Tuning a nanobody loop along an exposed strand edge

An exposed β-strand edge poses a particular chemical problem. Its backbone offers hydrogen bonds to almost any extended chain, so a binder's side chains have to select one alignment while accommodating the charged and greasy groups nearby. The edge here belonged to a gamma-butyrobetaine hydroxylase-like N-terminal domain-containing protein from Chloroflexota, and the binder was a nanobody. All structures were modelled, and every verdict on binding is a prediction drawn from those models, with nothing measured.

Target sequence: MTAPRPKEITLDRTRRMLVVGWQDGHLSEYGWRGLRASCPCAECAGGDENMGRPPDPREFFKTDSPGPRNTLNEVGLVGNYALTLTWGDGHHAGIFNWAFLRGLCPCPQCFPSQSSV

Starting nanobody: EVQLVESGGGLVQPGGSLRLSCAASGVTLPILAMGWFRQAPGKGREFVATHTRIDGGGRTNYADSVKGRFTISRDNAGNSVYLQMNSLRAEDTAVYYCLFRLLISPGFPLYISYWGQGTQVTVSS

The two are predicted to dock like this:
């Protein structure tokens, strides 16, 4: 089954979050540090062969580290299938397709915490 | 990059007035709506007012708690929105946030919203 399409994106600078409302009614809230740590580009993934690896929501449970690297300045659309994110350090190489982005959702419904205590 | 800057908050006595401003820079997409929300200590962020840009003019909407006291308006020539707050009460004390909703893809459709950093309004004697 294909991942749902988004219908609305919110860039929330106060909470340092990207919020995605999906067409299926689901709401995903992504902390900026976790998004940057999950950037799928070859540079951030450690090589071209790593760009297809599955998303890992565990990055969103790690301590925030504010700074230009983890500051989300802008959101752009790639065709009708992905977002590109532009960061405060100028990084913009990652392409977050809808399936990847939905797979990152850290909410308890999408990512039941098996290792959280 | 889109940046929203609120101003005009402060301390005011009950019955007083304040005017909030929000200026957007870096906007290259159509602005569909502008609005104000507020967050009191220990509470969630709540809707205050919106100005929606649609064909044939703008439409305004207000939370019941502020109707008749608050007026939203916009700059005809620019990307600014204002909130005139009259007859202020203690329960209006909150951080006020502006929000701009832009159309990122019309054929999709897909919308993107941006929040400002907030401006404090305190109503106290």

Numbering runs sequentially along each chain, without an antibody scheme. In the starting model, the binder's CDR3 lay along target residues K7 to L11, with Y111, S113 and the framework residue W115 making backbone hydrogen bonds to that strand. The target strand carried the acidic E8 beside the hydrophobic I9, and target V75, L77 and L83 offered more nonpolar surface nearby. Each step made substitutions in the template, meaning the best design so far, and was judged against it.

1. Against the starting template, I104W with F108L likely won on binding, by a wide margin. In CDR3, I104 had rested against target G76 and L77. Tryptophan kept those contacts and also reached target I9, V75 and L83. L108 retained the backbone hydrogen bond to target R5 and the contact with N80, but gave up the phenylalanine's contacts with P6 and W98. Binder L110 picked up target W98, while L110 and I112 drew away from target I9 and binder E1 left target N73. A broad indole covering a hydrophobic patch is a plausible source of the gain, although the two substitutions were not tested separately. Both went into the template.

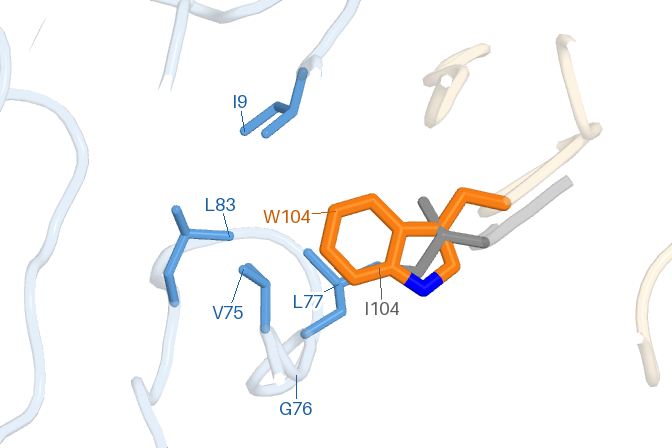
I104W beside target I9, V75, G76, L77 and L83, with the old side chain in gray, the new one in orange and target residues in blue. These views use one predicted model apiece and draw its polar contacts as dashes; a bond that most other predictions lack is treated as absent in the text.

2. For binding to the target, A33E, S105R and S113A together were predicted to be beneficial. Position 33, in CDR1, made no lasting contact as either residue. R105 hydrogen-bonded to target N80 as the serine had, and its long side chain also lay against target L77. A113 lost the serine's hydrogen bond to target E8 but kept its backbone pairing with I9 and L11 and its contact with T10. Binder R101, already salt-bridged to target E8, now packed against it too, while L110 lost target W98. The added packing may have outweighed the losses. All three substitutions were carried forward.

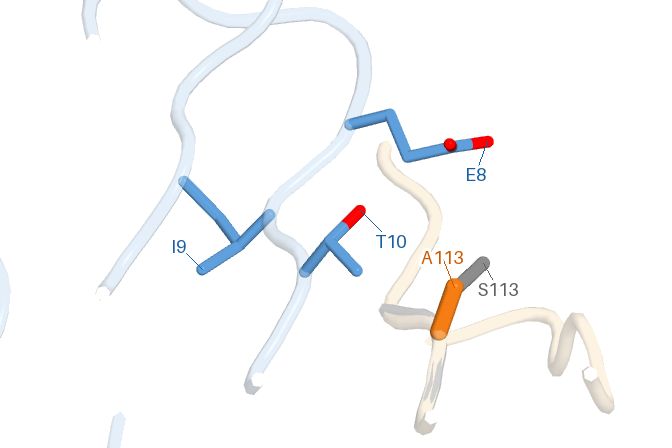
S113A with target E8, I9 and T10.

3. The form carrying L108M, L110Q and Y111F was predicted to perform far worse than the template. It had no reliable docked arrangement, so only the old contacts could be read. L108 had met target R5 and N80, L110 had nestled against P6, K7 and L77, and Y111 had paired with the K7 and I9 backbone while leaning on E8. Putting a polar amide in leucine's largely nonpolar niche could have been costly, as could removing the tyrosine hydroxyl. The template was kept.

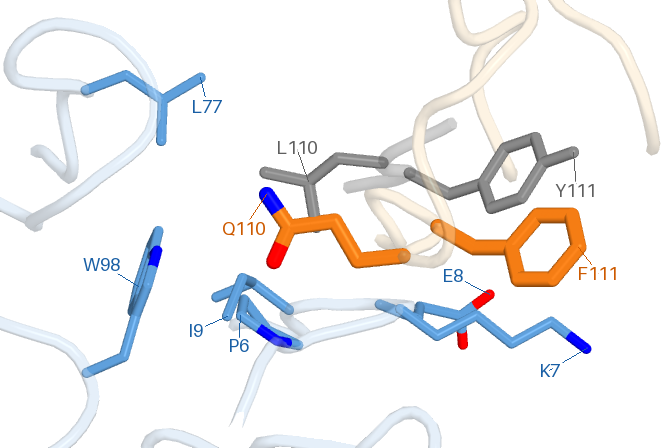
L110Q and Y111F, overlaid on the template's pose, near target P6, K7, E8, I9, L77 and W98.

4. With P109I, L110Y and I112Y, modelled binding deteriorated sharply, and the variant could not be placed with confidence. P109 had only brushed target R5, P6, K7 and Q23, and I112 had grazed target I9. Light contact does not make a position free to change, since proline restricts the backbone and may have helped shape the loop. Tyrosine may also have fitted poorly where L110 met target P6, K7 and L77. None of these was retained.

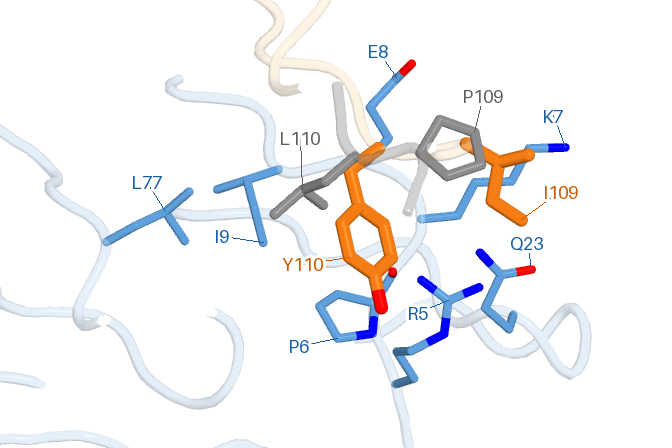
L110Y and P109I, overlaid on the template's pose, near target R5 through I9, Q23 and L77.

5. Under Y111H and A113G, predicted affinity went down steeply, with no dependable model of the complex. Both positions had been central to the strand pairing, Y111 with target K7 and I9, and A113 with target I9 and L11. Backbone bonds can in principle survive such changes. However, glycine adds flexibility and removes the methyl that touched target T10, and histidine offers a smaller ring to target E8. Either could have loosened the pairing, and the template stood.

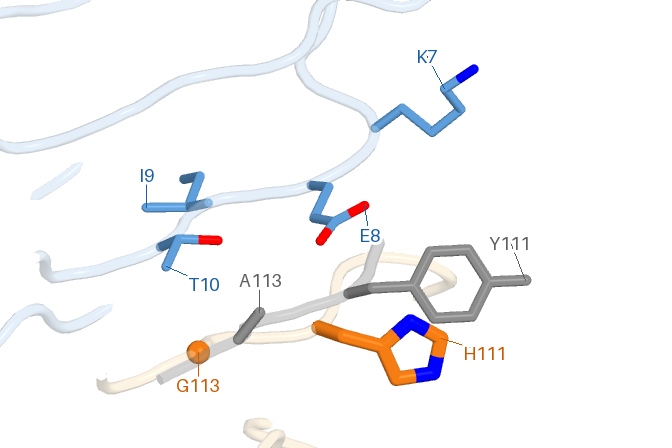
Y111H and A113G alongside target K7, E8, I9 and T10.

6. The variant with P109K, L110V and Y111S came out as strongly affinity-lowering in the prediction. It docked differently. S111 paired with the backbone of target I9 and L11, formerly the role of A113, and hydrogen-bonded to T10. V110 lay against target I9 instead of P6, K7 and L77, while K109 skimmed K7, E8 and I9. The strand appeared to have slipped by two residues, which suggests that the original side chains helped set its register. The variant was dropped.

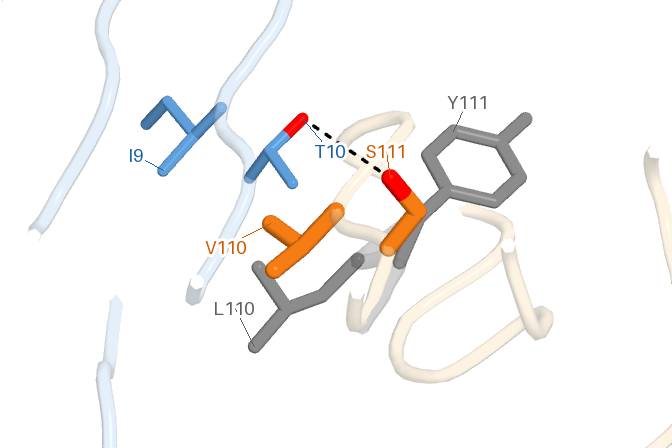
Y111S and L110V with target I9 and T10, the template overlaid on the variant's pose.

7. Against the template, R101Y with L110K and Y114L likely lost on binding by a large margin. No trustworthy pose emerged. Tyrosine could not reproduce the salt bridge from R101 to target E8, and lysine put a positive charge at a position that had touched target K7 and the hydrophobic L77. Leucine also replaced the ring that had rested on target L11. Each was a plausible liability, but their shares could not be separated. The template was unchanged.

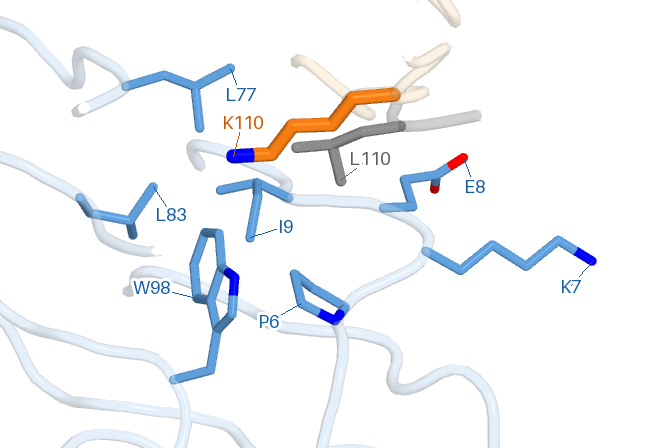
L110K, overlaid on the template's pose, near target P6 through I9, L77, L83 and W98.

8. The combination of R105Y, L108N and Y111R was predicted to be highly detrimental to binding. Y105 still touched target L77 but lost the hydrogen bond to N80, and N108 held neither of the leucine's contacts with target R5 and N80. R111 preserved the backbone pairing with target K7 and I9, yet stopped packing against E8 and formed no salt bridge in exchange. Binder I112 gained a contact with target V75. Retaining the strand pairing was apparently not enough once the surrounding contacts thinned, and the variant was set aside.

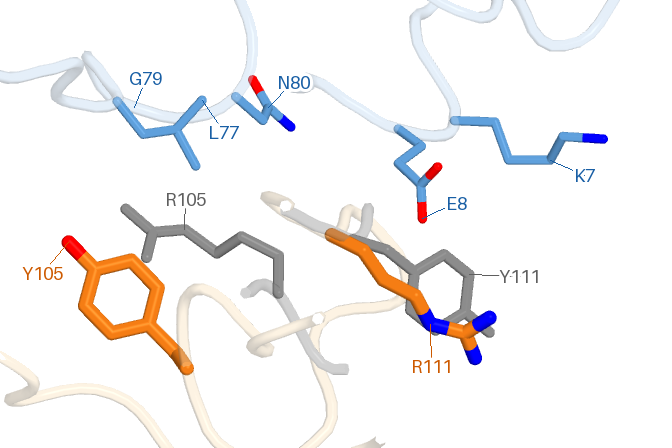
Y111R and R105Y with target K7, E8, L77, G79 and N80.

9. The W104V, P109Q and Y111R form was expected to perform much worse than the template, and its position on the target was uncertain. Valine is hydrophobic but probably too short to span target I9, V75, G76, L77 and L83 as tryptophan had. Glutamine removed the proline's backbone restraint, and arginine again replaced the ring beside target E8. These substitutions were not kept.

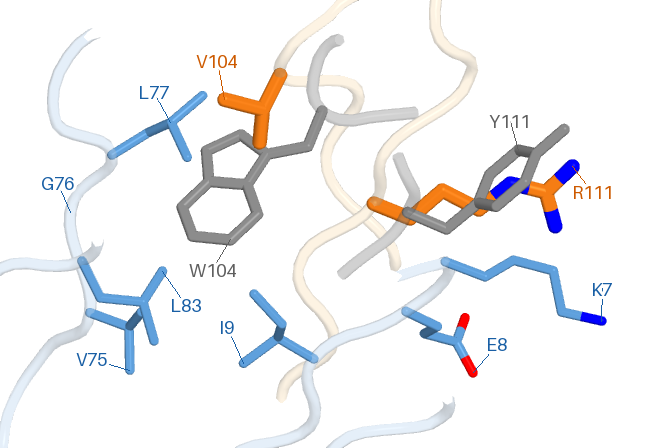
W104V and Y111R with target K7, E8, I9, V75, G76, L77 and L83.

10. With L108F, Y111W and Y114F, predicted binding deteriorated greatly. Much of the interface looked similar: W111 kept the backbone pairing and the contact with target E8, and F114 still lay on target L11. F108, restoring the starting residue, touched target L77 and N80 but lacked the backbone bond to R5. Binder L110 gained target E8 and W98, while R101 and R105 lost their packing against target E8 and L77, respectively. These modest shifts did not explain so large a drop. The template remained.

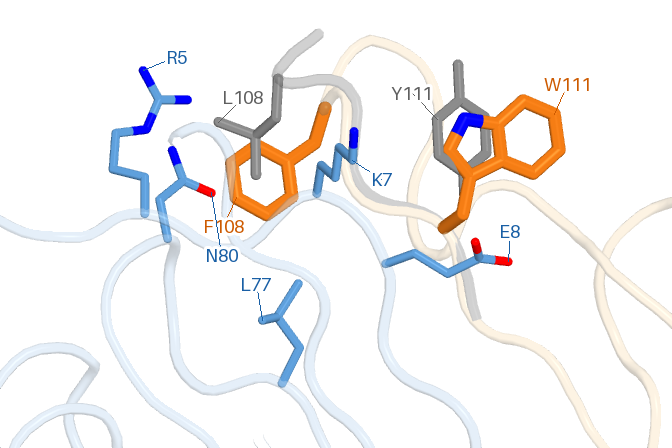
Y111W and L108F with target R5, K7, E8, L77 and N80.

11. Under R105T and P109L, computed affinity went down, clearly though less drastically than in the preceding step. T105 lost the hydrogen bond to target N80 and only grazed L77. L109 made just a glancing contact with target K7, where proline had also brushed R5, P6 and Q23. The weaker hold on target L77 and N80 offered a reasonable explanation, though a more flexible loop could have contributed. Neither substitution was adopted.

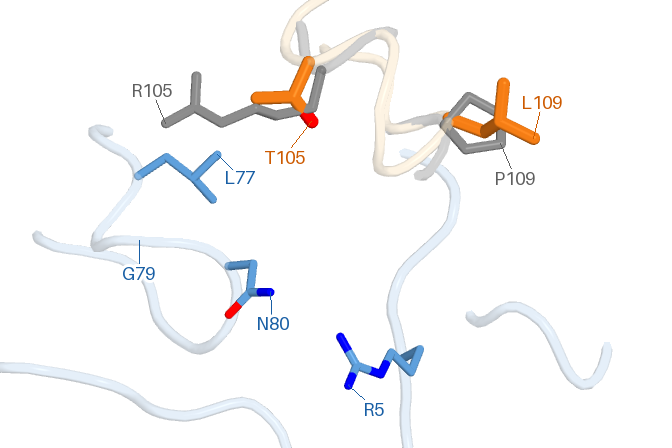
R105T and P109L with target R5, L77, G79 and N80.

12. The pair W104D and Y111H was predicted to be strongly affinity-lowering, and gave no convincing complex. Aspartate replaced the indole with a small charged group, which would be expensive to strip of water against target I9, V75, L77 and L83. Histidine at 111 had also been part of the large loss in step 5, so the aspartate could not take all the blame. The template was retained.

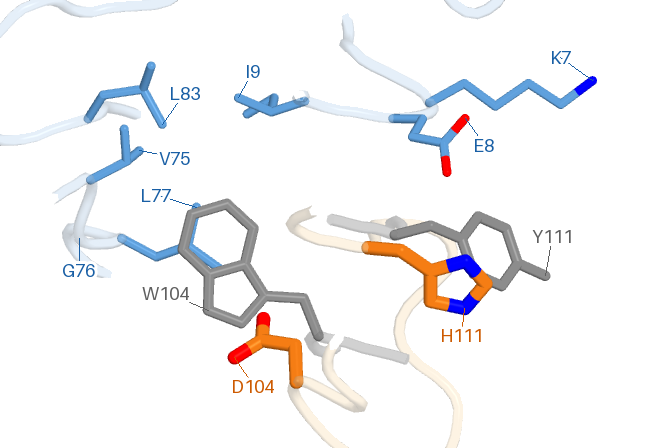
W104D and Y111H with target K7, E8, I9, V75, G76, L77 and L83.

13. Against the template, R101H with P109L and Y111L likely lost heavily on binding. The pose changed much as in step 6. L109 now paired with the backbone of target I9 and touched E8, while L111 paired with target I9 and L11 and lay against E8 and T10. H101 lacked the salt bridge to target E8 and merely brushed T10. Both slipped variants had replaced P109 and Y111, hinting that these residues helped fix the alignment. This variant was also discarded.

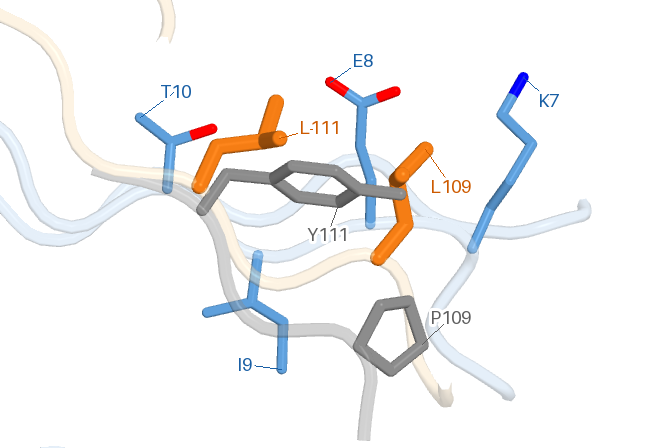
Y111L and P109L with target K7, E8, I9 and T10, the template overlaid on the variant's pose.

14. For binding, W104R together with A113N was predicted to be severely detrimental. The model gave no well-defined placement. Arginine has length, but its charged tip is a poor substitute for an indole on the hydrophobic patch around target V75 and L77. Asparagine added bulk beside target T10 and tends to disfavor regular strands, so it may have disturbed the pairing with target I9 and L11. The template stayed in place.

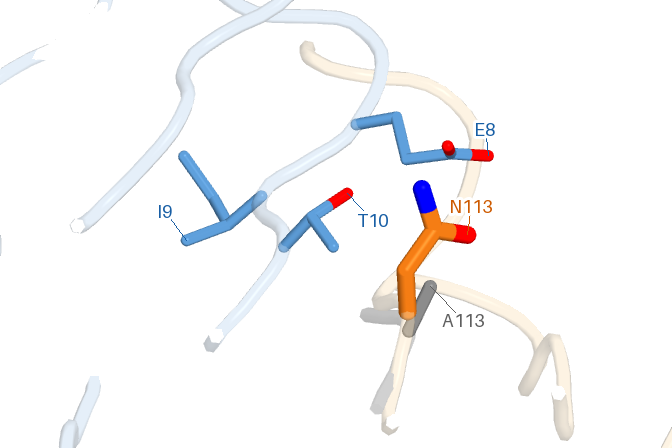
A113N, overlaid on the template's pose, near target E8, I9 and T10.

15. The L110W and A113L form was predicted to perform far worse than the template, again without a credible pose. Both substitutions enlarged a nonpolar side chain, one against target P6, K7 and L77 and the other against target T10. Crowding at either place could have pushed the paired strands apart, although there was no reliable structure to confirm it. Neither was carried forward.

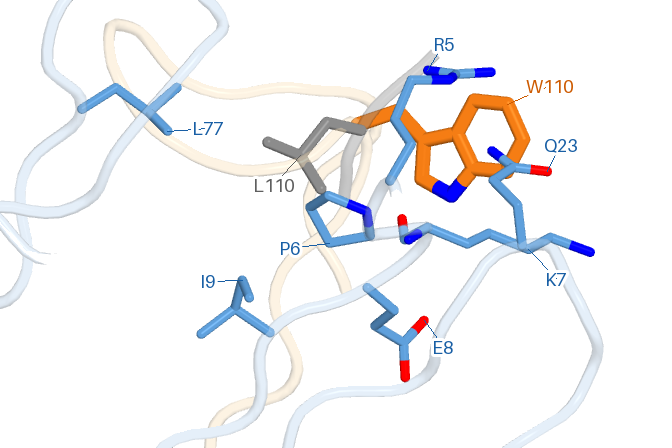
L110W, overlaid on the template's pose, near target R5 through I9, Q23 and L77.

The best design overall was the template from step 2, carrying A33E, I104W, S105R, F108L and S113A. It was predicted to bind far better than the starting nanobody, and its interface was modelled with confidence.

Final nanobody: EVQLVESGGGLVQPGGSLRLSCAASGVTLPILEMGWFRQAPGKGREFVATHTRIDGGGRTNYADSVKGRFTISRDNAGNSVYLQMNSLRAEDTAVYYCLFRLLWRPGLPLYIAYWGQGTQVTVSS

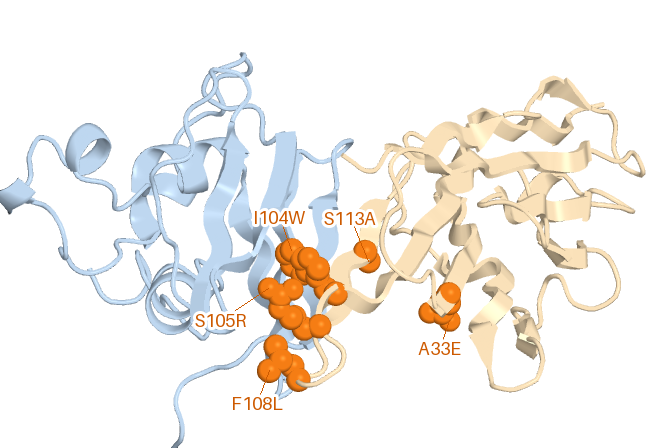
The whole final complex, with the target in pale blue, the binder in pale orange and side chains that differ from the start as orange spheres.

For this target, the predictions favored a binder strand paired with target K7, I9 and L11 through Y111, A113 and W115, with a large aromatic at 104 covering the patch formed by target I9, V75, G76, L77 and L83. They favored arginine at 101 for target E8, arginine at 105 for target L77 and N80, and leucines at 108 and 110 against the target's R5 to K7 stretch, L77 and N80. Proline at 109, tyrosine at 111 and a small residue other than glycine at 113 completed the pattern. Binder Y114 lay on target L11, and the framework added salt bridges from E1 to target R13 and from R45 to target D12, plus a contact from Y97 to target T14.

The predictions argued against small or charged residues at 104, polar or bulky replacements at 110, larger side chains at 113, and changes to P109 or Y111, even conservative ones at the tyrosine. Because every step combined substitutions, these preferences remain inferences from groups of changes.